# Side-chain choices for a minibinder against a DNA helicase

The target is a DNA helicase from Alphaproteobacteria, or possibly one domain of it.

Target sequence: MKLSAPINRLKRNARLLARDKNIPLHAALDRVARNEGFSSWSLLSAHAAQSRPAAGLFTRLQNGDVLLLGARPGQGKTLRGLELLVDAERKDRQAVFFTLDYSEEETRTHLEKLADTGVCAEGNLEIVASDDISAAFVMQHLAKSAAGTVAVIDYLQILDQQRTKPALAEQLTALSGFAREKGIVLVFLSQIDRSFDARTKALPDIKDIRLPNPVDLKLFTKACFIHGKASSFVALQ

Starting binder sequence: MKSKMEKLFEETLEGMYDEEQIKVLFGLMEKQKAALKAYAGEDATDGQLIFAFIFALIYAMDEIGEEAFEEKLNR

The predicted pose of the binder on its target:
């Protein structure tokens, strides 16, 4: 059954209804769901999740994978990382978002944007916002996590910014080994860096294109690039 | 008959380009294979070479614009 509006608009309608009728939000959500033909909001949510196209990045990952998720600035790497975690949550996996750039409230604002696409968090996604994030911090936080846990680190370059943290290569080596040993899926969000000037006159020959600054590709099992609405995915090993 | 490398390349780029564009891009990657190996290592896997090539494509699209880049691919 098709919804009359995107889920986040239906949630907004429920919030307005709860205020207008002075009823609890959960009761308003269930009323909105009944108007859509579902006996409860939980059933509506489950149906919307199943109606999404099956092509999420999560289905391409295996326990112990280390994914590099790269994008140009403003191409939505954070939203794609959060989408991956919501997909993991829906498959009953522990899902953890590590971030230095966002507060918990800012991260939840991003999750609201995902709701427009039918990707609705069920409330089990753990947000870890800390200036102390490092390989050691992540490994300690996930030390008792089950195989199949999915963790996203936003973002790769943050691990390298403070003098008190180990070198990036050491941190990635440790995290890669940890993920393989524990069967954890690690996802690093990364911006594609520029080193210098660009020319705009003509299609460059590939031999004229400066290759990007190296990231040690041996430390990643898979990579995904986001460009506009399209993405590419490749196994590195 | 398509090689293992070519099949992987098609799989990787099918979300971004059509079949004819992918053929052009694969030919271009093959011509640049020595440069890609210099970057990724002489023992680089097929996936690592394709990754390096896609990075180079993103730079090219950023420098000249996606529309102009695709016009050149279609010629």
């Amino acid at each position: 059954m098709k919804l009359s509006a995107p889920i986040n608009r239906l949630k907004r309608n429920a919030r307005l209804l709860a205020r207008d009728k002075n009823i609890p939000l959960h009761a308003a959500l269930d009323r909105v769901a009944r108007n859509e033909g579902f006996s409860s909001w939980s059933l509506l949510s489950a149906h919307a999740a199943q109606s999404r196209p099956a092509a999420g990045l999560f289905t391409r990952l295996q326990n112990g994978d280390v994914l590099l998720l790269g994008a140009r600035p403003g191409q939505g790497k954070t939203l794609r990382g959060l989408e991956l975690l919501v997909d993991a949550e829906r498959k009953d996996r522990q899902a953890v978002f590590f971030t230095l750039d966002y507060s918990e409230e800012e991260t939840r604002t991003h999750l609201e944007k995902l709701a427009d696409t039918g990707v609705c968090a069920e409330g089990n996604l753990e947000i870890v916002a800390s200036d102390d994030i490092s390989a050691a911090f992540v490994m300690q936080h996930l030390a008792k996590s089950a195989a199949g846990t999915v963790a996203v680190i936003d973002y790769l370059q943050i691990l390298d910014q403070q003098r008190t943290k180990p070198a990036l290569a050491e941190q990635l080596t440790a995290l890669s080994g940890f993920a393989r040993e524990k069967g954890i899926v690690l996802v690093f969000l990364s911006q594609i860096d520029r080193s210098f000037d660009a020319r705009t006159k003509a299609l460059p020959d590939i031999k004229d294109i400066r290759l990007p600054n190296p990231v040690d590709l041996k430390l990643f099992t898979k990579a995904c690039f986001i460009h506009g609405k399209a993405s590419s995915f490749v196994a590195l090993q | 008959m398509k090689s293992k490398m070519e099949k992987l390349f098609e799989e990787t780029l099918e979300g971004m380009y059509d079949e004819e564009q992918i053929k052009v891009l694969f030919g271009l990657m093959e011509k640049q294979k020595a440069a890609l190996k210099a970057y990724a290592g002489e023992d680089a896997t097929d996936g690592q070479l394709i990754f390096a090539f896609i990075f180079a494509l993103i730079y090219a699209m950023d420098e000249i614009g996606e529309e102009a880049f695709e016009e050149k691919l279609n010629r």

All structures and outcomes here come from computation, and none has been measured in an experiment.

## Helix 4, helix 3 and the loop after helix 2

Round 1 puts isoleucine in place of Lys72, on the binder's helix 4, and the predicted effect on binding is neutral. The lysine rests against target Leu203, while the isoleucine finds no lasting partner, which suggests that this contact is worth little. The starting sequence remains the working design, the one each new mutation is made on and compared with.

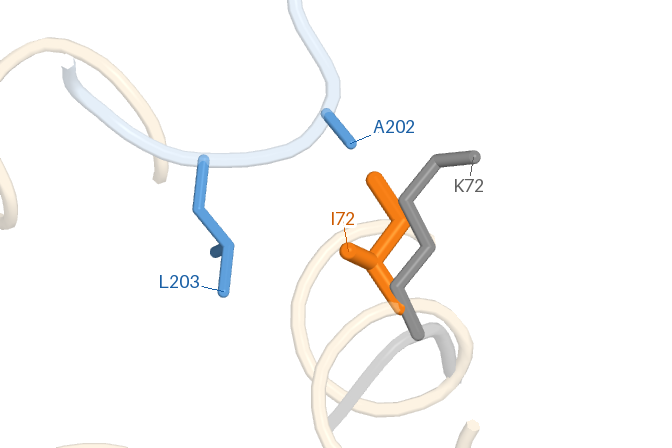
Isoleucine (orange) in place of Lys72 (gray), with target Ala202 and Leu203 in blue and the old binder overlaid on the new pose. Throughout, dashed lines are the polar contacts of just the one model drawn; a bond that most other predictions lack is treated as absent in the text.

Round 2 tries alanine in place of Phe51, on helix 3. In silico, this should raise affinity for the target. The phenylalanine touches target Leu68, Leu217, Ala223, Phe225 and Leu236, and alanine keeps only Phe225. The binder also shifts: its Ala40 backbone gains a hydrogen bond to target Lys218, its Phe69 moves from target Leu203 to Ile206, and its Glu66 loses a hydrogen bond to target His227. My reading is that the ring, for all its contacts, is too bulky to let the binder settle well. Ala51 is carried forward.

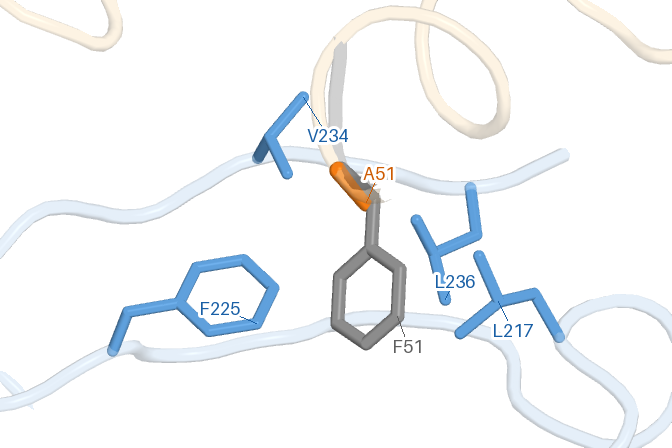
Alanine in place of Phe51, with target Leu217, Phe225, Val234 and Leu236 and the old binder overlaid on the new pose.

Round 3 looks at proline in place of Gly41, in the loop after helix 2. Predicted call: it reduces binding. Proline leans on target Lys218, which glycine only grazes, but the backbone of binder Ala40 loses its hydrogen bond to that lysine. Proline restricts backbone geometry, so it may keep the loop from taking the shape that bond needs. Gly41 stays.

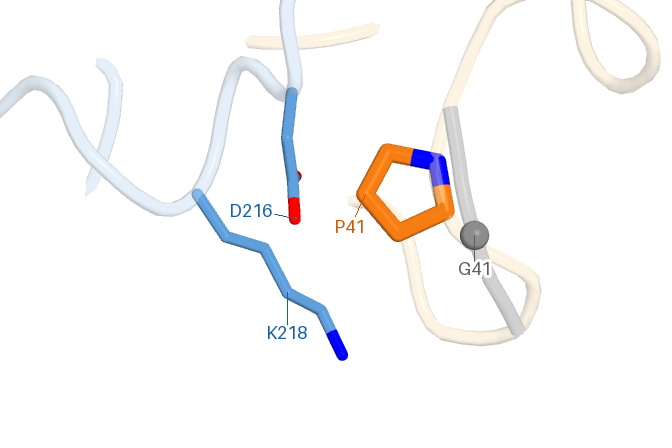
Proline in place of Gly41, with target Asp216 and Lys218.

## The face of helix 3

Round 4 puts phenylalanine in place of Ile58, on helix 3, and the computed effect on binding is favorable. Isoleucine already meets target Arg72, Ile192 and Phe225, and the ring extends that to Ala71, Ile226 and His227. Elsewhere, binder Glu14 reaches target Asn8, the binder's Gly15 backbone bonds to target Lys11, and binder Glu19 forms a salt bridge with target Arg9, although binder Asp62 leaves target Arg72. This site appears to have room for a broad aromatic side chain that isoleucine leaves unfilled. Phe58 joins the working design.

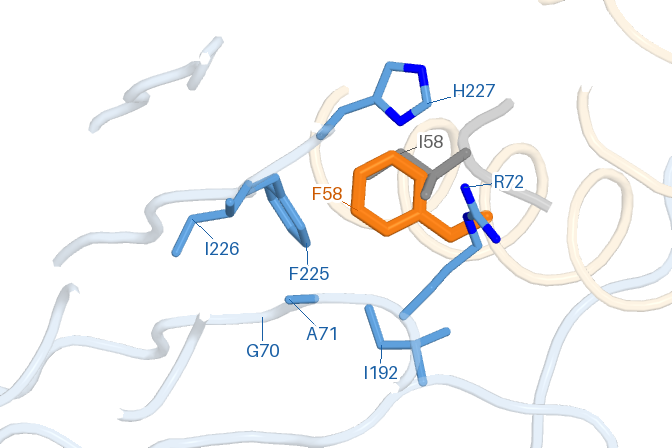
Phenylalanine in place of Ile58, with target Ala71, Arg72, Ile192, Phe225, Ile226 and His227.

Round 5 tries leucine in place of Ala51, which in silico should lower affinity sharply. Leucine touches the same hydrophobic target residues that Phe51 does in the starting design. Binder Gln32 and Gln48 pick up some packing, but the binder's Glu14 and Gly15 lose their links to target Asn8 and Lys11, and its Gln32 loses a hydrogen bond to the backbone of target Lys207. Bulk here seems to buy local contact at the expense of the wider fit, so Ala51 stays.

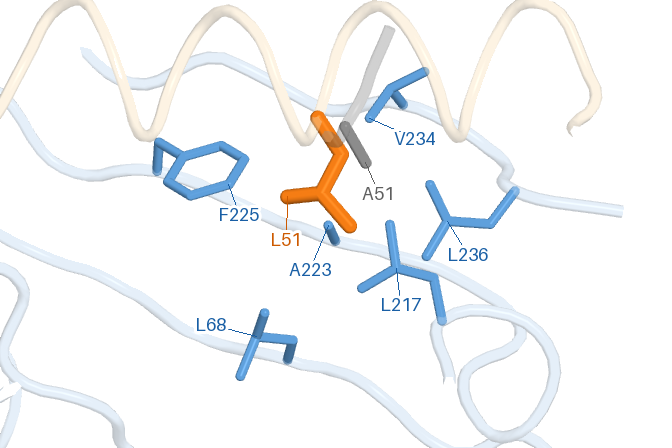
Leucine in place of Ala51, with target Leu68, Leu217, Ala223, Phe225 and Leu236.

## Helix 1 alongside helix 3

Round 6 looks at aspartate in place of Gly15, on helix 1. Predicted call: it enhances binding. The backbone hydrogen bond to target Lys11 survives, and the aspartate also touches target Ala230 and bonds to the backbone of Ser231. Nearby, the binder's Thr12 backbone bonds to target Ser232 and its Met16 reaches target Phe225 and Ala230, while its Glu63 parts from target Pro204. A short carboxylate is a good acceptor for a backbone NH, and it plausibly fastens helix 1 to this edge of the target. Asp15 is kept.

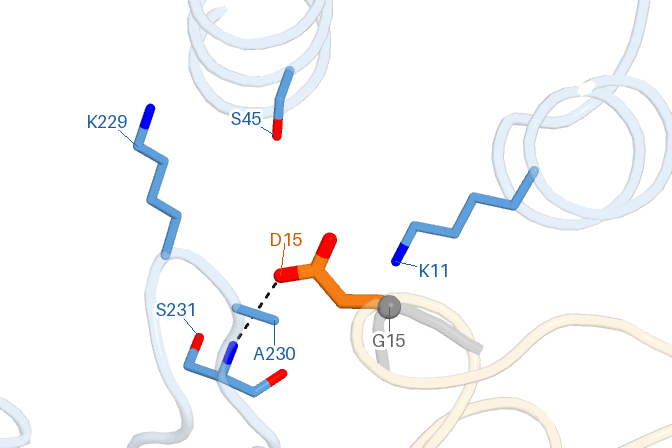
Aspartate in place of Gly15, with target Lys11, Ala230 and Ser231.

Round 7 puts methionine in place of Ile54, on helix 3, and the modelled effect on binding is neutral. Both side chains lie against target Phe225. Binder Phe53 gains target Ile206, while binder Leu28 and Leu36 lose target Ile209 and Leu211. One sizeable hydrophobic residue apparently serves about as well as the other, and the working design keeps Ile54.

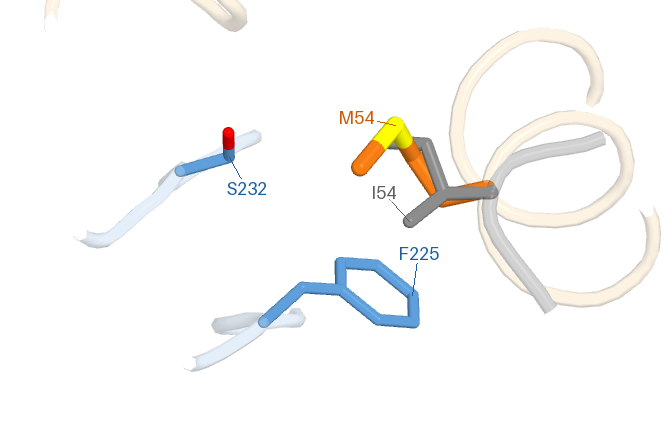
Methionine in place of Ile54, with target Phe225 and Ser232.

Round 8 tries isoleucine in place of Leu8, on helix 1. In silico, affinity should hardly change. Leucine sits against target Val234 and isoleucine only brushes it, while binder Glu14 gains a contact with target Ile7. Either these changes offset each other or close packing here matters little. Leu8 stays.

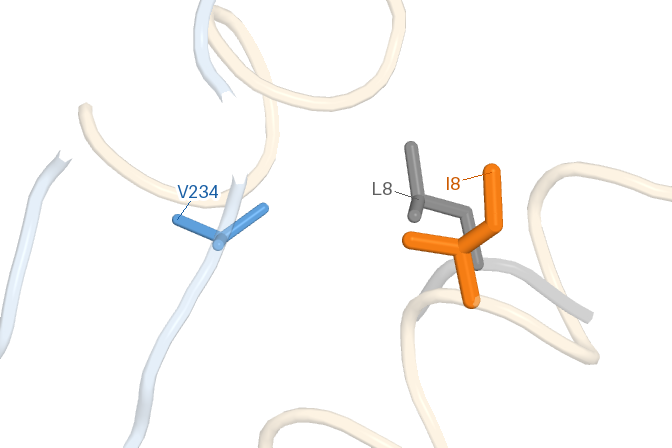
Isoleucine in place of Leu8, with target Val234.

## Along helix 3

Round 9 looks at aspartate in place of Tyr59. Predicted call: it weakens binding. Tyrosine spans the target's loop residues Asp193, Arg194 and Pro212, whereas aspartate reaches only Arg194. The binder also loses its Thr12 hydrogen bond and the packing of its Leu28 and Leu36. Shorter reach and a negative charge near target Asp193 are both plausible causes, and the mutation is dropped.

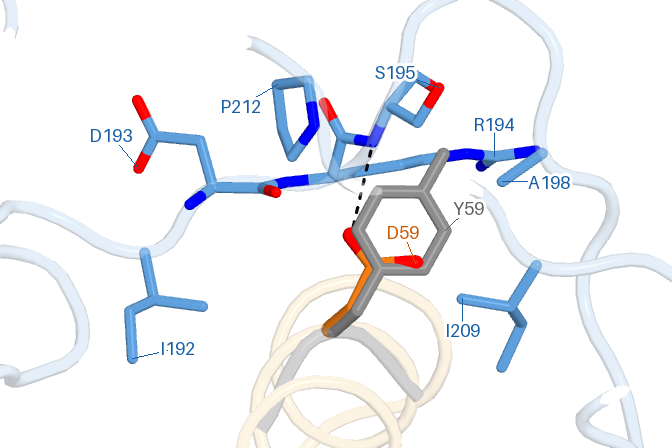
Aspartate in place of Tyr59, with target Asp193, Arg194 and Pro212.

Round 10 puts phenylalanine back in place of Ala51, and the predicted effect on binding is strongly detrimental. The ring recovers its hydrophobic partners around target Phe225, but binder Thr12, Leu28 and Phe55 lose their holds on target Ser232, Ile209 and Leu68, respectively. As with leucine, a bigger residue touches more of the target and the design fares worse, which points to crowding. Ala51 stays.

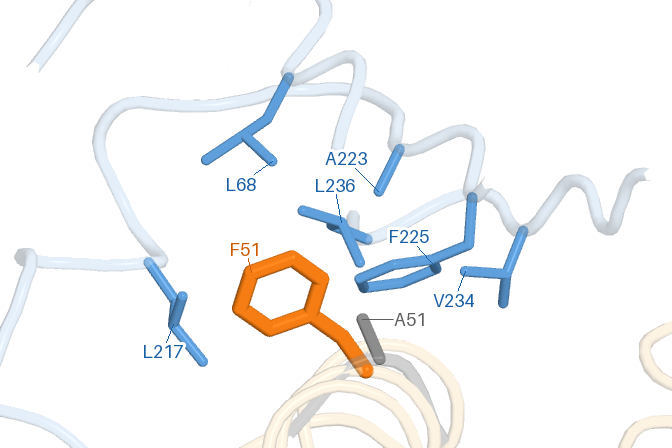
Phenylalanine in place of Ala51, with target Leu68, Leu217, Ala223, Phe225 and Leu236.

Round 11 tries alanine in place of Ile54, which in silico should greatly lower affinity. Alanine still touches target Phe225, but binder Asp15 and Asp18 let go of target Lys11, and binder Leu28 leaves target Ile209. A methyl group probably covers too little of the aromatic ring to support the surrounding interface, even though it suits position 51, just a helical turn away. Ile54 is retained.

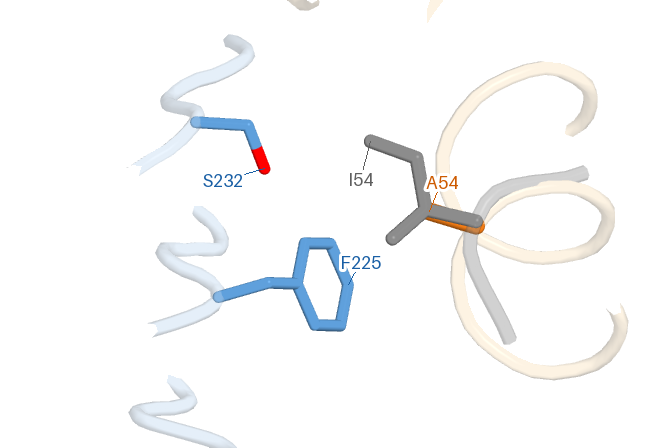
Alanine in place of Ile54, with target Phe225 and Ser232.

Round 12 looks at aspartate in place of Ile54. Predicted call: much weaker binding. Aspartate stays against target Phe225 and adds a hydrogen bond to target Ser232, but the binder shifts. Its Thr12 and Asp15 lose their backbone hydrogen bonds, and its Met16 comes off target Phe225. The new bond, along with another from binder Tyr59 to the backbone of target Asp193, probably cannot repay the cost of putting a charge in a hydrophobic site. The working design is unchanged.

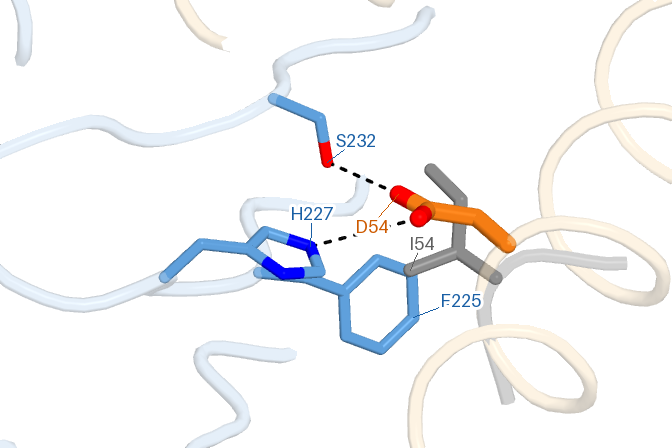
Aspartate in place of Ile54, with target Phe225, His227 and Ser232.

Round 13 puts valine in place of Phe58, and the computed effect on binding is severely detrimental. Valine keeps target Arg72 and Ile192 but falls short of Ala71, Phe225, Ile226 and His227. Binder Thr12 and Asp15 lose contacts too, and a new salt bridge from binder Glu70 to target Lys11 does not make up the difference. Together with the isoleucine result, this suggests that the site needs the ring's reach. Phe58 stays.

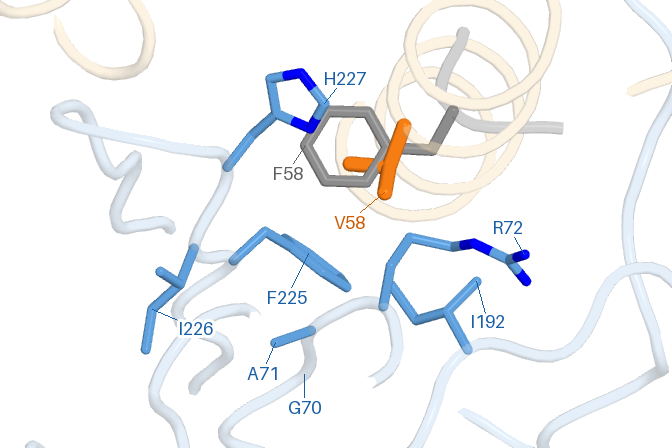
Valine in place of Phe58, with target Ala71, Arg72, Ile192, Phe225, Ile226 and His227.

Round 14 tries serine in place of Ile54. In silico, affinity should fall a long way. Serine still meets target Phe225, and binder Gln48, Asp62 and Leu73 gain packing, but helix 1 loses links to target Lys11, Ala230 and Ser232. Every residue tried at position 54 touches Phe225, so what seems to set isoleucine and methionine apart is how much nonpolar surface they bring. Serine is not carried forward.

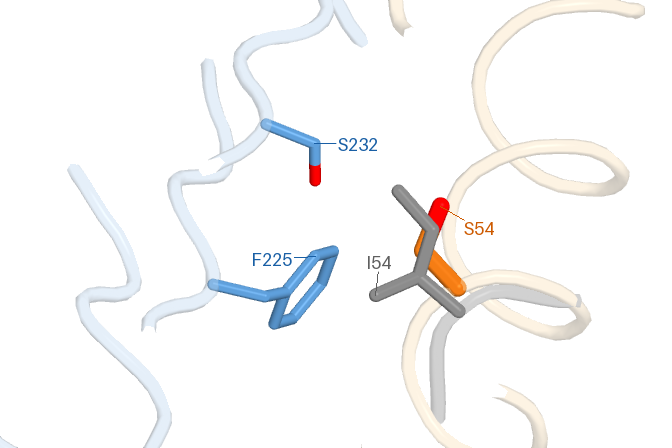
Serine in place of Ile54, with target Phe225 and Ser232.

## Around the hydrophobic center

Round 15 looks at valine in place of Thr12, on helix 1. Predicted call: binding is about the same. The hydrogen bond to target Ser232 comes from the binder's backbone, so the similarly shaped valine can keep it. Valine also touches target Val234, but binder Leu8 loses that same partner and binder Asp18 loses target Lys11. It looks like an even trade, and Thr12 stays.

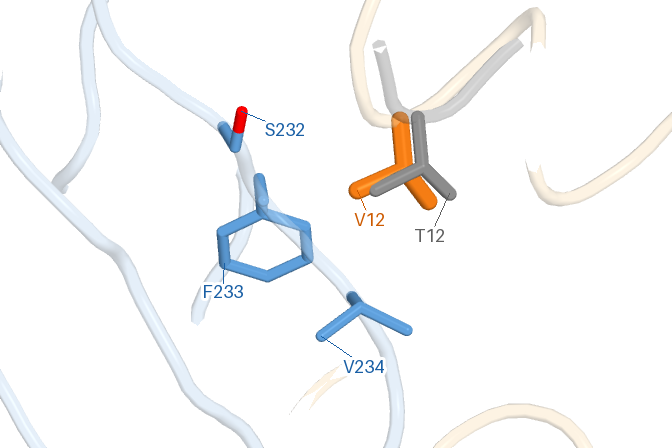
Valine in place of Thr12, with target Ser232, Phe233 and Val234.

Round 16 puts arginine in place of Glu66, on helix 4, and the expected effect on binding is strongly detrimental. Glutamate forms a salt bridge with target Arg72 and both touches and hydrogen-bonds to target His227. The arginine variant cannot be placed reliably on the target, so its contacts are unknown. Repulsion from target Arg72 is a reasonable guess at the cause. Glu66 is retained.

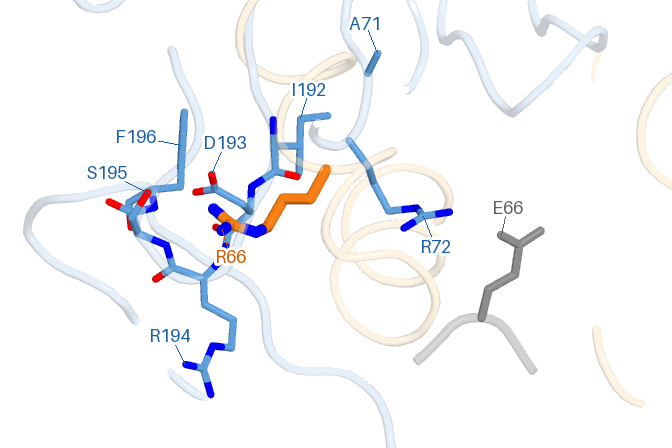
Arginine in place of Glu66, overlaid on the earlier design's pose, with target Arg72, Asp193 and Arg194.

Round 17 tries glutamine in place of Tyr59, on helix 3, which in silico should leave affinity much as it is. Glutamine trades the ring's packing for a hydrogen bond to the backbone of target Asp193, while binder Asp15, Asp18 and Leu28 give up contacts. An aromatic ring thus seems optional here, and glutamine may fare better than aspartate because it is longer and uncharged. The working design keeps Tyr59.

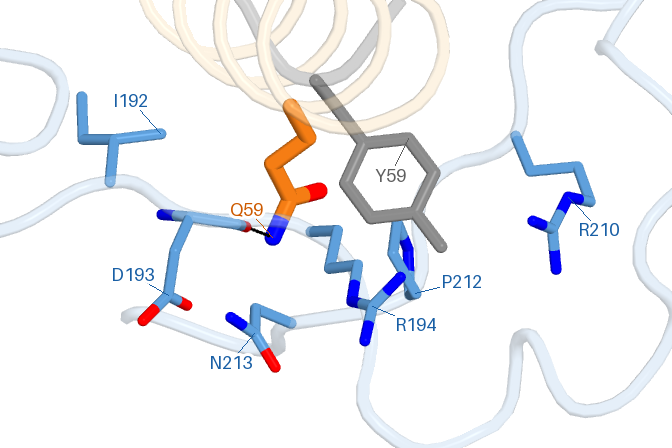
Glutamine in place of Tyr59, with target Asp193, Arg194 and Pro212.

Round 18 looks at methionine in place of Leu36, on helix 2. Predicted call: it greatly reduces binding. Leucine rests on target Leu211, and the methionine variant yields no trustworthy bound arrangement. The contacts do not explain so large a drop, since the same contact disappears in round 7 with little consequence. Leu36 stays.

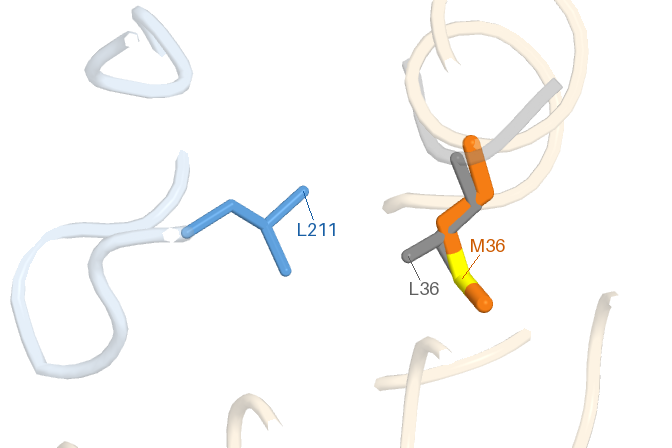
Methionine in place of Leu36, overlaid on the earlier design's pose, with target Leu211.

## The interface as a whole

The best design of the series has alanine in place of Phe51, phenylalanine in place of Ile58 and aspartate in place of Gly15. It is predicted to bind far better than the starting design, and its interface is modelled with confidence.

Final binder sequence: MKSKMEKLFEETLEDMYDEEQIKVLFGLMEKQKAALKAYAGEDATDGQLIAAFIFALFYAMDEIGEEAFEEKLNR

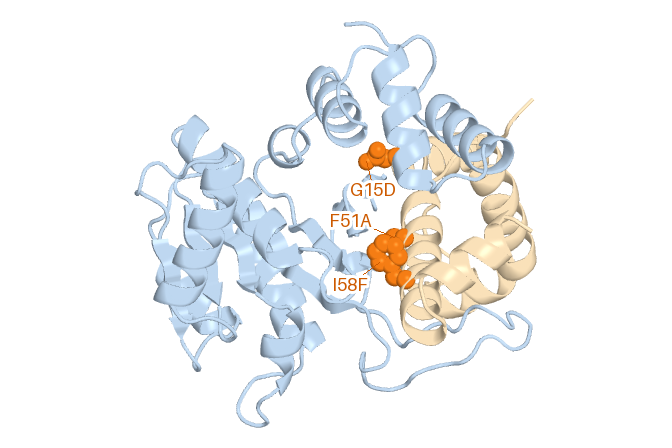
The whole final complex, with the target in pale blue, the binder in pale orange and the side chains that differ from the start as orange spheres.

The predictions favor a hydrophobic face on binder helix 3 that is sized, position by position, to the surface around target Phe225. That means a small alanine at 51, a substantial nonpolar residue such as isoleucine or methionine at 54, and phenylalanine at 58 to reach across target Arg72, Ile192 and His227. Binder Met16, Tyr39 and Phe55 also pack broadly in the model, though they are not varied here.

Around that center, the predictions favor binder Asp15 for bonding to the backbone of target Ser231, binder Glu66 opposite target Arg72 and His227, leucine at binder position 36 and glycine at 41. They are more tolerant of isoleucine at 8 or 72, valine at 12 and glutamine at 59. They argue against bulk at 51, small or polar residues at 54, smaller branched residues at 58, aspartate at 59, arginine at 66, proline at 41 and methionine at 36. Above all, they favor side chains that let helices 1, 2 and 3 sit on the target together, even where a larger residue would make more contact locally.